User: The target is the Clp protease adapter protein ClpS: MTEHGFADVADPVVAPAKEKQKKRENKKQPRYNVILWDDDDHSYDYVIGMMRKLFGHTIDRGFVIARQVDSQGKAICLTTTMEHAELKRDQIHAFGKDRHIDRCKGSMKATIEPAPGE

The starting binder is a nanobody: QVQLVESVGGLVQPGDSLRLSCAASGPNSNPKVMAWFRQVPGKEREFVSHITSEGYTYYADSVEGRFTISRDSAKRTVYLQMNTLAPEDTAAYYCAADEILTLRQSKNDNWASWGQGTLVTVSS

Structure prediction before any mutation:
Amino acid sequence: MTEHGFADVADPVVAPAKEKQKKRENKKQPRYNVILWDDDDHSYDYVIGMMRKLFGHTIDRGFVIARQVDSQGKAICLTTTMEHAELKRDQIHAFGKDRHIDRCKGSMKATIEPAPGE
Amino acid sequence: QVQLVESVGGLVQPGDSLRLSCAASGPNSNPKVMAWFRQVPGKEREFVSHITSEGYTYYADSVEGRFTISRDSAKRTVYLQMNTLAPEDTAAYYCAADEILTLRQSKNDNWASWGQGTLVTVSS
């Protein structure tokens, strides 16, 4: 009987602890702003609804964002990691037209940009 | 289409207060948004303030902190409380209403219904 250890040893389970460590070490990622741009063919309700559905913003915060887009031409929806900002920009672009405005042809426009400082 | 009737304006002194009202009548629907605009003769009509049926308000920079818009849904009436009036506030004030608040609310062509206007004069 020859014993060279055991051939049926499963690989160690590494997922939970190592994933926590990697996430902790990556928390200093660069920050990006998701920018929503002015659009004459969308309503405040459209922006408020989109902010709630895509970003989990309150109705009040959604209204502030809509007002900023209206009055200042743009607003920051979220400051986050680059990959998350790219996802949110793409979700805005896919949100669809404002059904209450007949002339509306599609989604609003968004961009991402590095957050200033830090 | 809703019909809008403003209250009588007035002649006041600098520093005085004045309250305007605008009553909506006609179809059974409440307007989603009501607003005030003003126009100095020879100038374009400018946005003053709006209020939604949910109670959200917005003000032009020139009046923020001095004017307050409010709404009584039971009376179908919007109010503009104008405090600390100055000669530059002299204008014809117009009530407006619409069923959709768009990202173009500062533009005259964005509003479905208008009142006749009422004159507010602040002596110099």

Where do they meet?

Expert: The site combines helical ClpS residues, including Y44, V47, F63, A66, R67 and D70, with loop residues such as D38 to D40 and H42. The nanobody's CDR3 supplies L101 and L103, whose backbones hydrogen-bond to target Y44 and H42. In CDR2, Y56 and Y58 rest on target F63 and R67, respectively. Numbering is sequential along each chain, with no antibody scheme. All structures and binding outcomes here come from computation, not experiment.

User: Taking that design as the parent, does H50Y/L103Y weaken or strengthen predicted binding?

Expert: It weakens predicted binding. In the parent, H50 in CDR2 only grazes target Y44 and F63, while L103 nestles among target H42, Y44, V47, A66 and M108. The mutant has no reliable pose. Tyrosine may be too bulky for the leucine's pocket, but the two substitutions cannot be separated here.

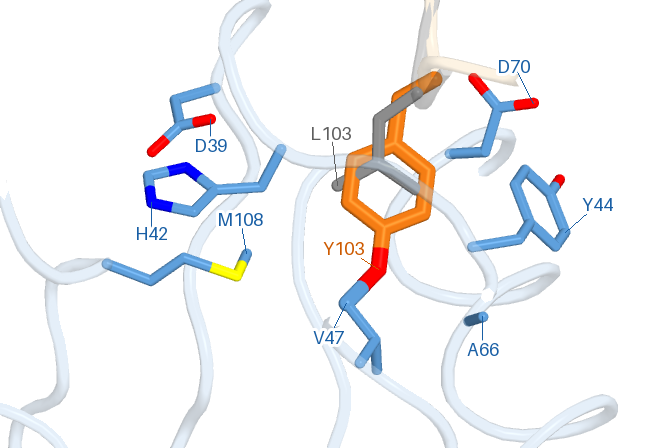
L103Y, with the old side chain gray, the new one orange and target residues, including H42, Y44 and V47, blue. Dashes in these pictures mark polar contacts in a single prediction; a bond that most other predictions lack is treated as absent in the text.

User: Does K32Y/L103Y do anything to binding in the model?

Expert: Yes, it is predicted to weaken it. Replacing K32 in CDR1 removes the charge behind a salt bridge to target D45, and again no dependable pose emerges. Suspicion falls on L103Y, which both mutants share, though it is never tested alone.

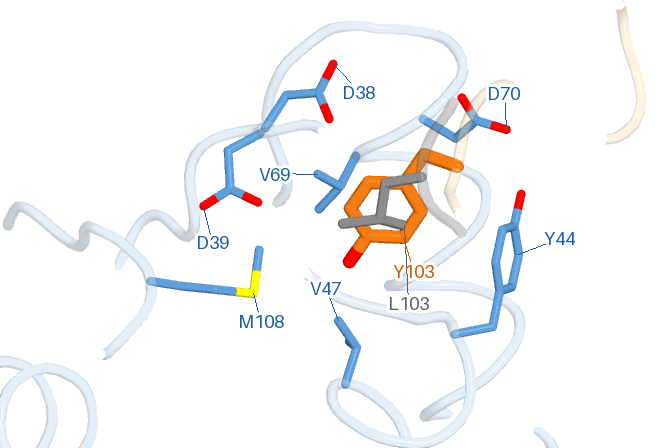
L103Y with target Y44, V47, V69 and M108.

User: Does L101I strengthen or weaken the modelled complex?

Expert: It weakens the modelled complex. The binder's L101 lies against target Y44 and hydrogen-bonds to its backbone, whereas the isoleucine mutant cannot be placed with confidence. Isoleucine branches right beside the main chain, which might disturb that close approach.

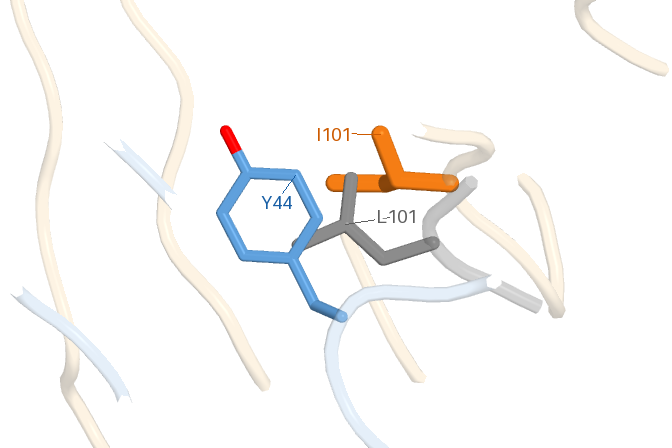
L101I beside target Y44.

User: Is T102V/L103H expected to weaken or strengthen binding?

Expert: Weaker binding is predicted, with an uncertain pose. The binder's T102 only brushes target residues such as S43 and D70, while L103 fills a largely nonpolar pocket. A polar histidine ring may suit that pocket poorly, although losing the threonine hydroxyl could also matter.

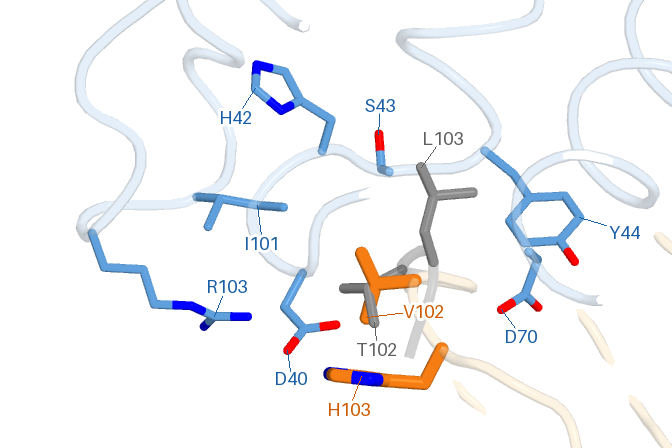
L103H and T102V with target H42, S43, Y44 and D70.

User: Does L103I/K107R have any predicted effect?

Expert: Yes, it strengthens predicted binding, and this mutant becomes the parent. I103 keeps the backbone bond to target H42 and the packing on Y44, V47 and A66, while trading side-chain contact with H42 and M108 for D38, D39, V69 and D70. In CDR3, K107 had no lasting partner, but R107 forms a salt bridge with target D38 and hydrogen-bonds to the backbone of D70. Arginine's broad charged tip suits such an acidic rim. Both substitutions add contacts, so neither gets sole credit.

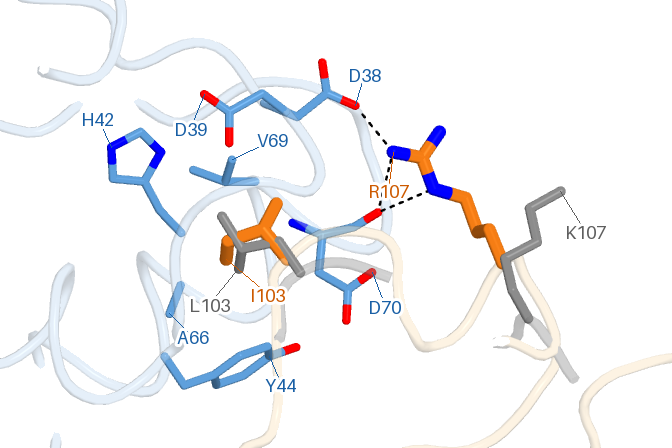
L103I and K107R with target D38, Y44, V69 and D70.

User: Does Y58F/R107G strengthen or weaken the computed complex?

Expert: It weakens the computed complex greatly, leaving no trustworthy pose. Y58F removes the hydroxyl from a ring resting on target R67. R107G removes the side chain that engages target D38 and D70, which seems the larger loss, though that is an inference.

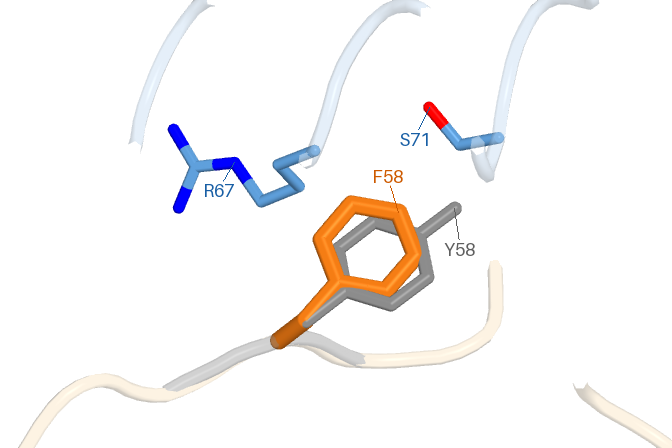
Y58F near target R67 and S71, with the mutant overlaid on the parent's pose.

User: Does Y58N weaken or strengthen binding in the model?

Expert: It strengthens predicted binding and is carried forward. Asparagine still packs against target R67, so that contact needs no aromatic ring. Elsewhere, the binder's I100 loses its packing on target H100. A small amide may suit this polar edge, but these contacts don't explain the gain.

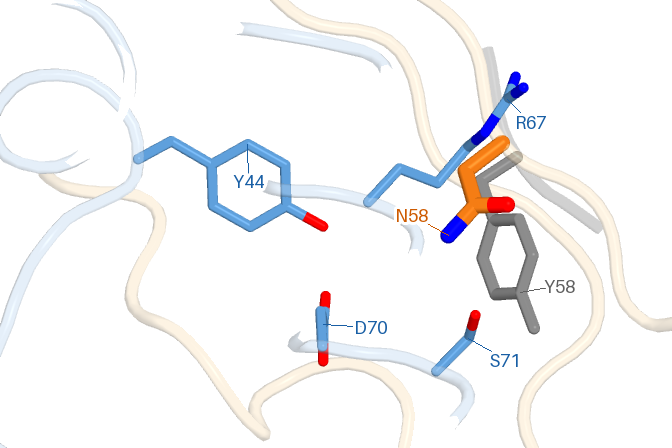
Y58N with target R67, D70 and S71.

User: Does Y56L/I103F do anything to predicted binding?

Expert: Yes, it is predicted to weaken it sharply. Y56 touches target I59, D60 and F63 and hydrogen-bonds to D60, while leucine keeps only F63. F103 stays in the pocket but loses target D38 and D39. So does the binder's R104, which swaps its salt bridge from D38 to D40 and sits near the like charge of target R103. Either substitution could be responsible.

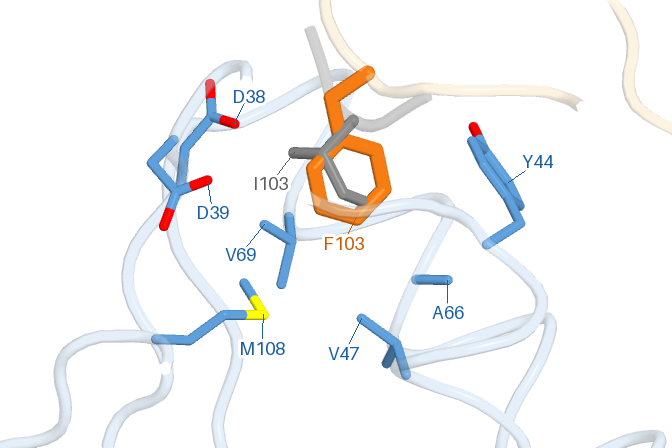
I103F with target D38, D39, Y44 and V47.

User: Does I103F alone strengthen or weaken the modelled complex?

Expert: It weakens the modelled complex greatly, so it needs no help from Y56L to do harm. Isoleucine's snug packing gives way to an unresolved pose. The likely lesson is that a hydrophobic side chain must also fit, and a rigid ring seems too large.

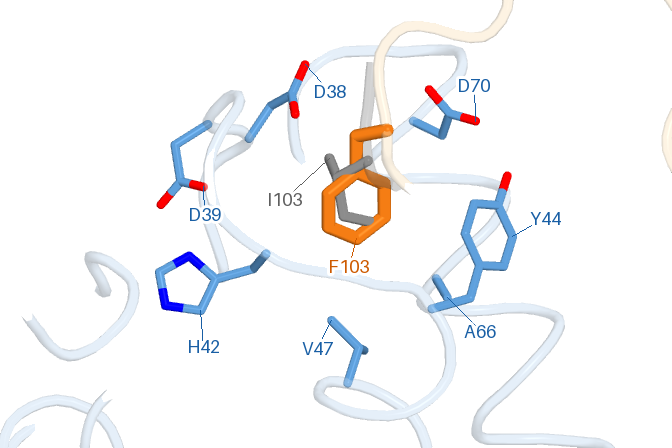
I103F with target H42, Y44, V47 and A66.

User: Is T57P expected to weaken or strengthen binding?

Expert: Neither; predicted binding is about steady, and the parent stays. Threonine and proline both just skim target F63 and R67, so this CDR2 side chain seems to contribute little. The binder's I100 regains contact with target H100, without evident benefit.

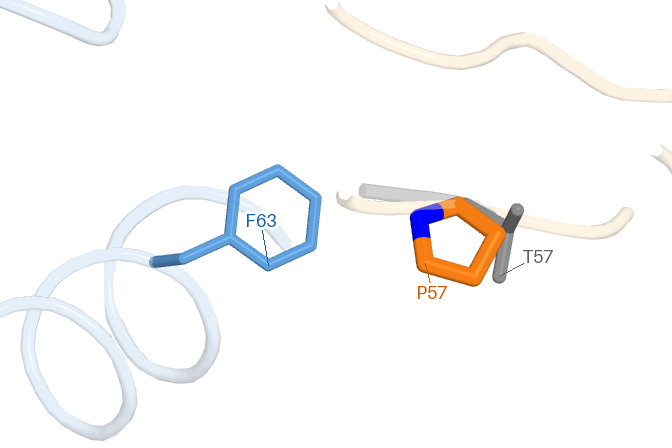
T57P beside target F63.

User: Does L101D/R107Y change predicted binding at all?

Expert: Yes, predicted binding is much weaker, and no pose is reliable. Aspartate replaces the leucine on target Y44, bringing negative charge toward an already acidic surface. Tyrosine cannot reproduce the salt bridge from R107 to target D38. Both are plausible causes.

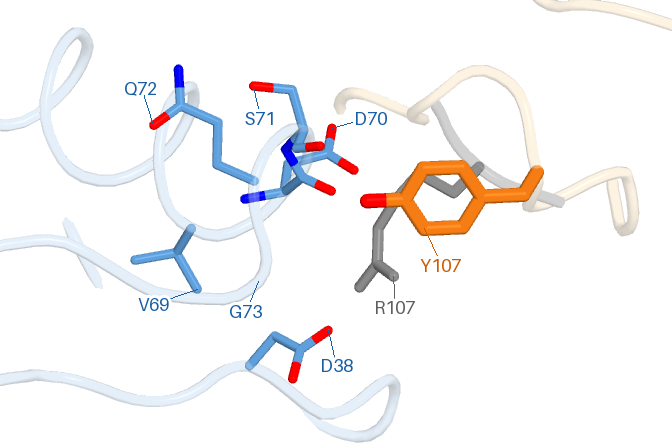
R107Y near target D38, D70 and S71, with the mutant overlaid on the parent's pose.

User: Does L101S strengthen or weaken the computed complex?

Expert: It does neither appreciably in the prediction, so leucine stays. Serine gives up the packing and backbone bond with target Y44 and only grazes H42, S43 and I101 of ClpS. The binder's Y56 shifts from target D60 to pack on Y44 and hydrogen-bond to D45, perhaps compensating, although binder E54 also nears the like-charged D45. Position 101 thus accepts a small polar residue, and the earlier isoleucine result probably reflects shape.

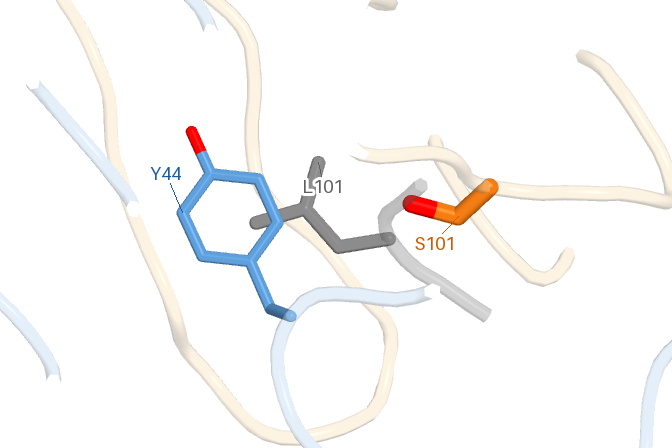
L101S beside target Y44.

User: Does I100R/S106A weaken or strengthen modelled binding?

Expert: It weakens modelled binding severely, with no settled pose. The binder's I100 only lightly touches target S43 and H100, and arginine puts a long, charged chain there. S106 hydrogen-bonds to target D70 through both backbone and hydroxyl, and alanine lacks the hydroxyl. Their separate effects are unknown.

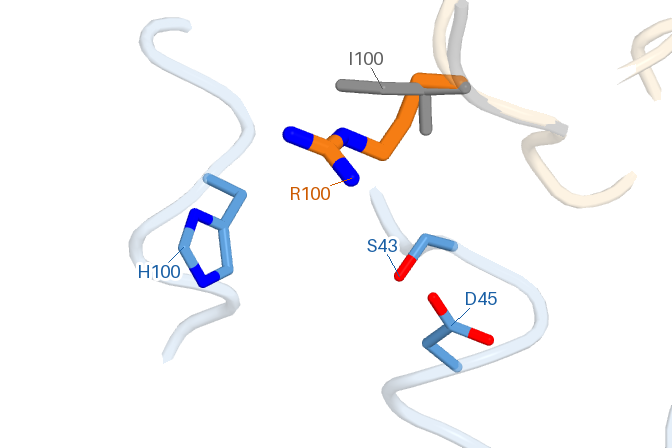
I100R with target S43, D45 and H100.

User: Does H50Y alone do anything to predicted binding?

Expert: Yes, it is predicted to strengthen it greatly, and it joins the parent. Histidine hardly reaches target Y44, F63 and D70. The longer tyrosine packs against both Y44 and F63 and hydrogen-bonds to Y44, apparently filling a gap by those rings. This suggests L103Y was the problem in the first mutant, although the parent was different then.

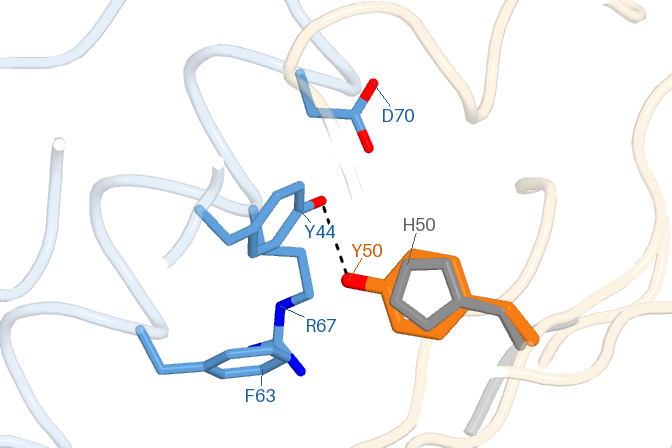
H50Y with target Y44, F63, R67 and D70.

User: With Y50 in place, does I103F strengthen or weaken the modelled complex?

Expert: It weakens the modelled complex greatly. Phenylalanine reaches target M108 but loses D38, D39 and the backbone bond to H42. The binder's Y50 also loses its packing and hydrogen bond with target Y44, so the ring seems to unsettle contacts beyond its own pocket.

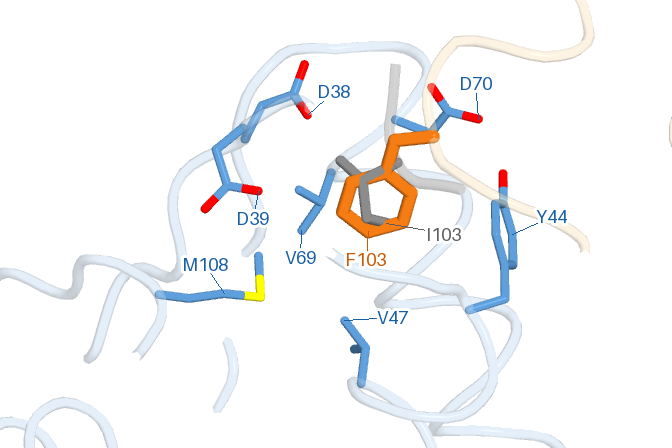
I103F with target Y44, V47, V69 and M108.

User: Is T57P/I103F expected to weaken or strengthen binding?

Expert: Predicted binding is far weaker. In this parent, T57 makes a backbone hydrogen bond to target R67, which the proline mutant lacks. F103 keeps the bond to target H42 but again loses D38 and D39, and Y50 stops packing on target Y44. New salt bridges from binder R104 and R107 to target D40 and D70 don't compensate. I103F does comparable harm alone, so it is probably the main cause.

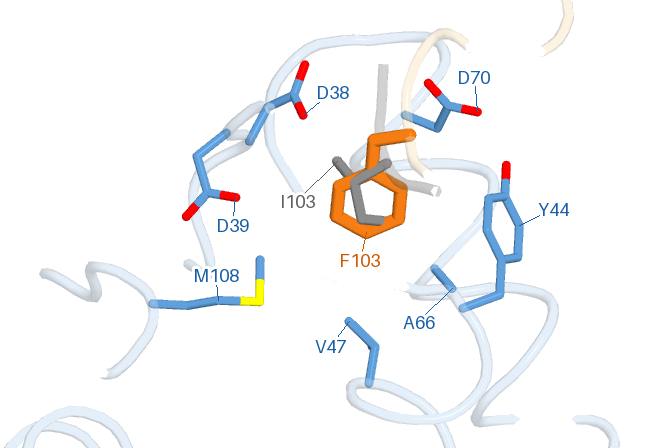
I103F with target D38, D39, A66 and M108.

User: Does I103S have any effect on predicted binding?

Expert: Yes, it is predicted to weaken it greatly. Serine hydrogen-bonds to the backbone of target D39, and its main chain bonds with H42 and D70, but the packing on Y44, V47, A66 and V69 disappears. The binder's Y50 also loses target F63. Extra hydrogen bonds apparently cannot pay for an underfilled nonpolar pocket.

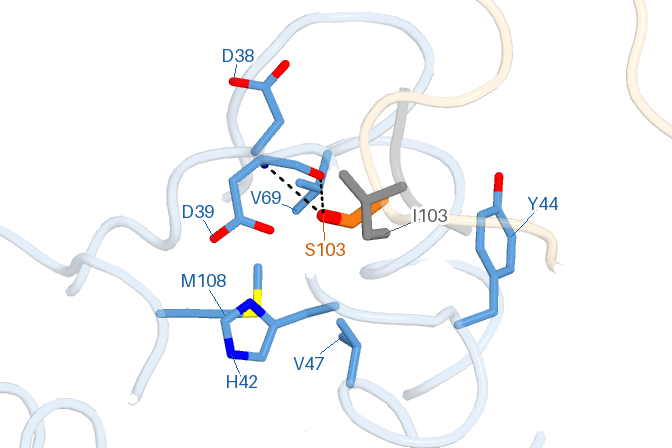
I103S with target D39, H42, Y44 and V47.

User: Which design comes out best overall?

Expert: The one carrying H50Y/Y58N/L103I/K107R, which has a confidently modelled interface and is predicted to bind far better than the start: QVQLVESVGGLVQPGDSLRLSCAASGPNSNPKVMAWFRQVPGKEREFVSYITSEGYTNYADSVEGRFTISRDSAKRTVYLQMNTLAPEDTAAYYCAADEILTIRQSRNDNWASWGQGTLVTVSS

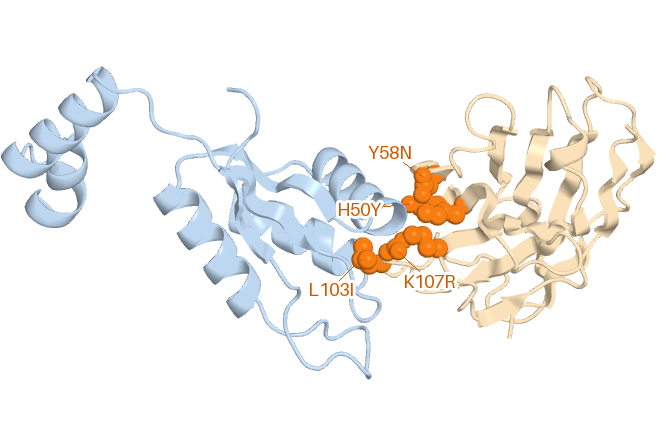
The final complex, with ClpS pale blue, the nanobody pale orange and the substituted side chains as orange spheres.

User: So what does ClpS want from a binder?

Expert: The predictions favor a medium-sized aliphatic side chain at binder position 103, with isoleucine filling the pocket by target Y44, V47, A66 and V69 and its backbone bonded to H42. They also favor tyrosine at 50, spanning target Y44 and F63.

Around that core, the favored design meets the acidic rim with positive charges and hydrogen-bond donors: R104 and R107 pair with target D38, and S106 bonds to target D70. Y56 engages target D60 and F63, while a compact N58 touches target R67 and bonds to S71. Proline at 57 and serine at 101 are tolerated in the parent that precedes Y50.

The predictions argue against phenylalanine or serine at 103 and isoleucine at 101. Tyrosine or histidine at 103, aspartate at 101, arginine at 100 and replacing K32, Y56, S106 or R107 also look risky, though that evidence comes only from paired substitutions.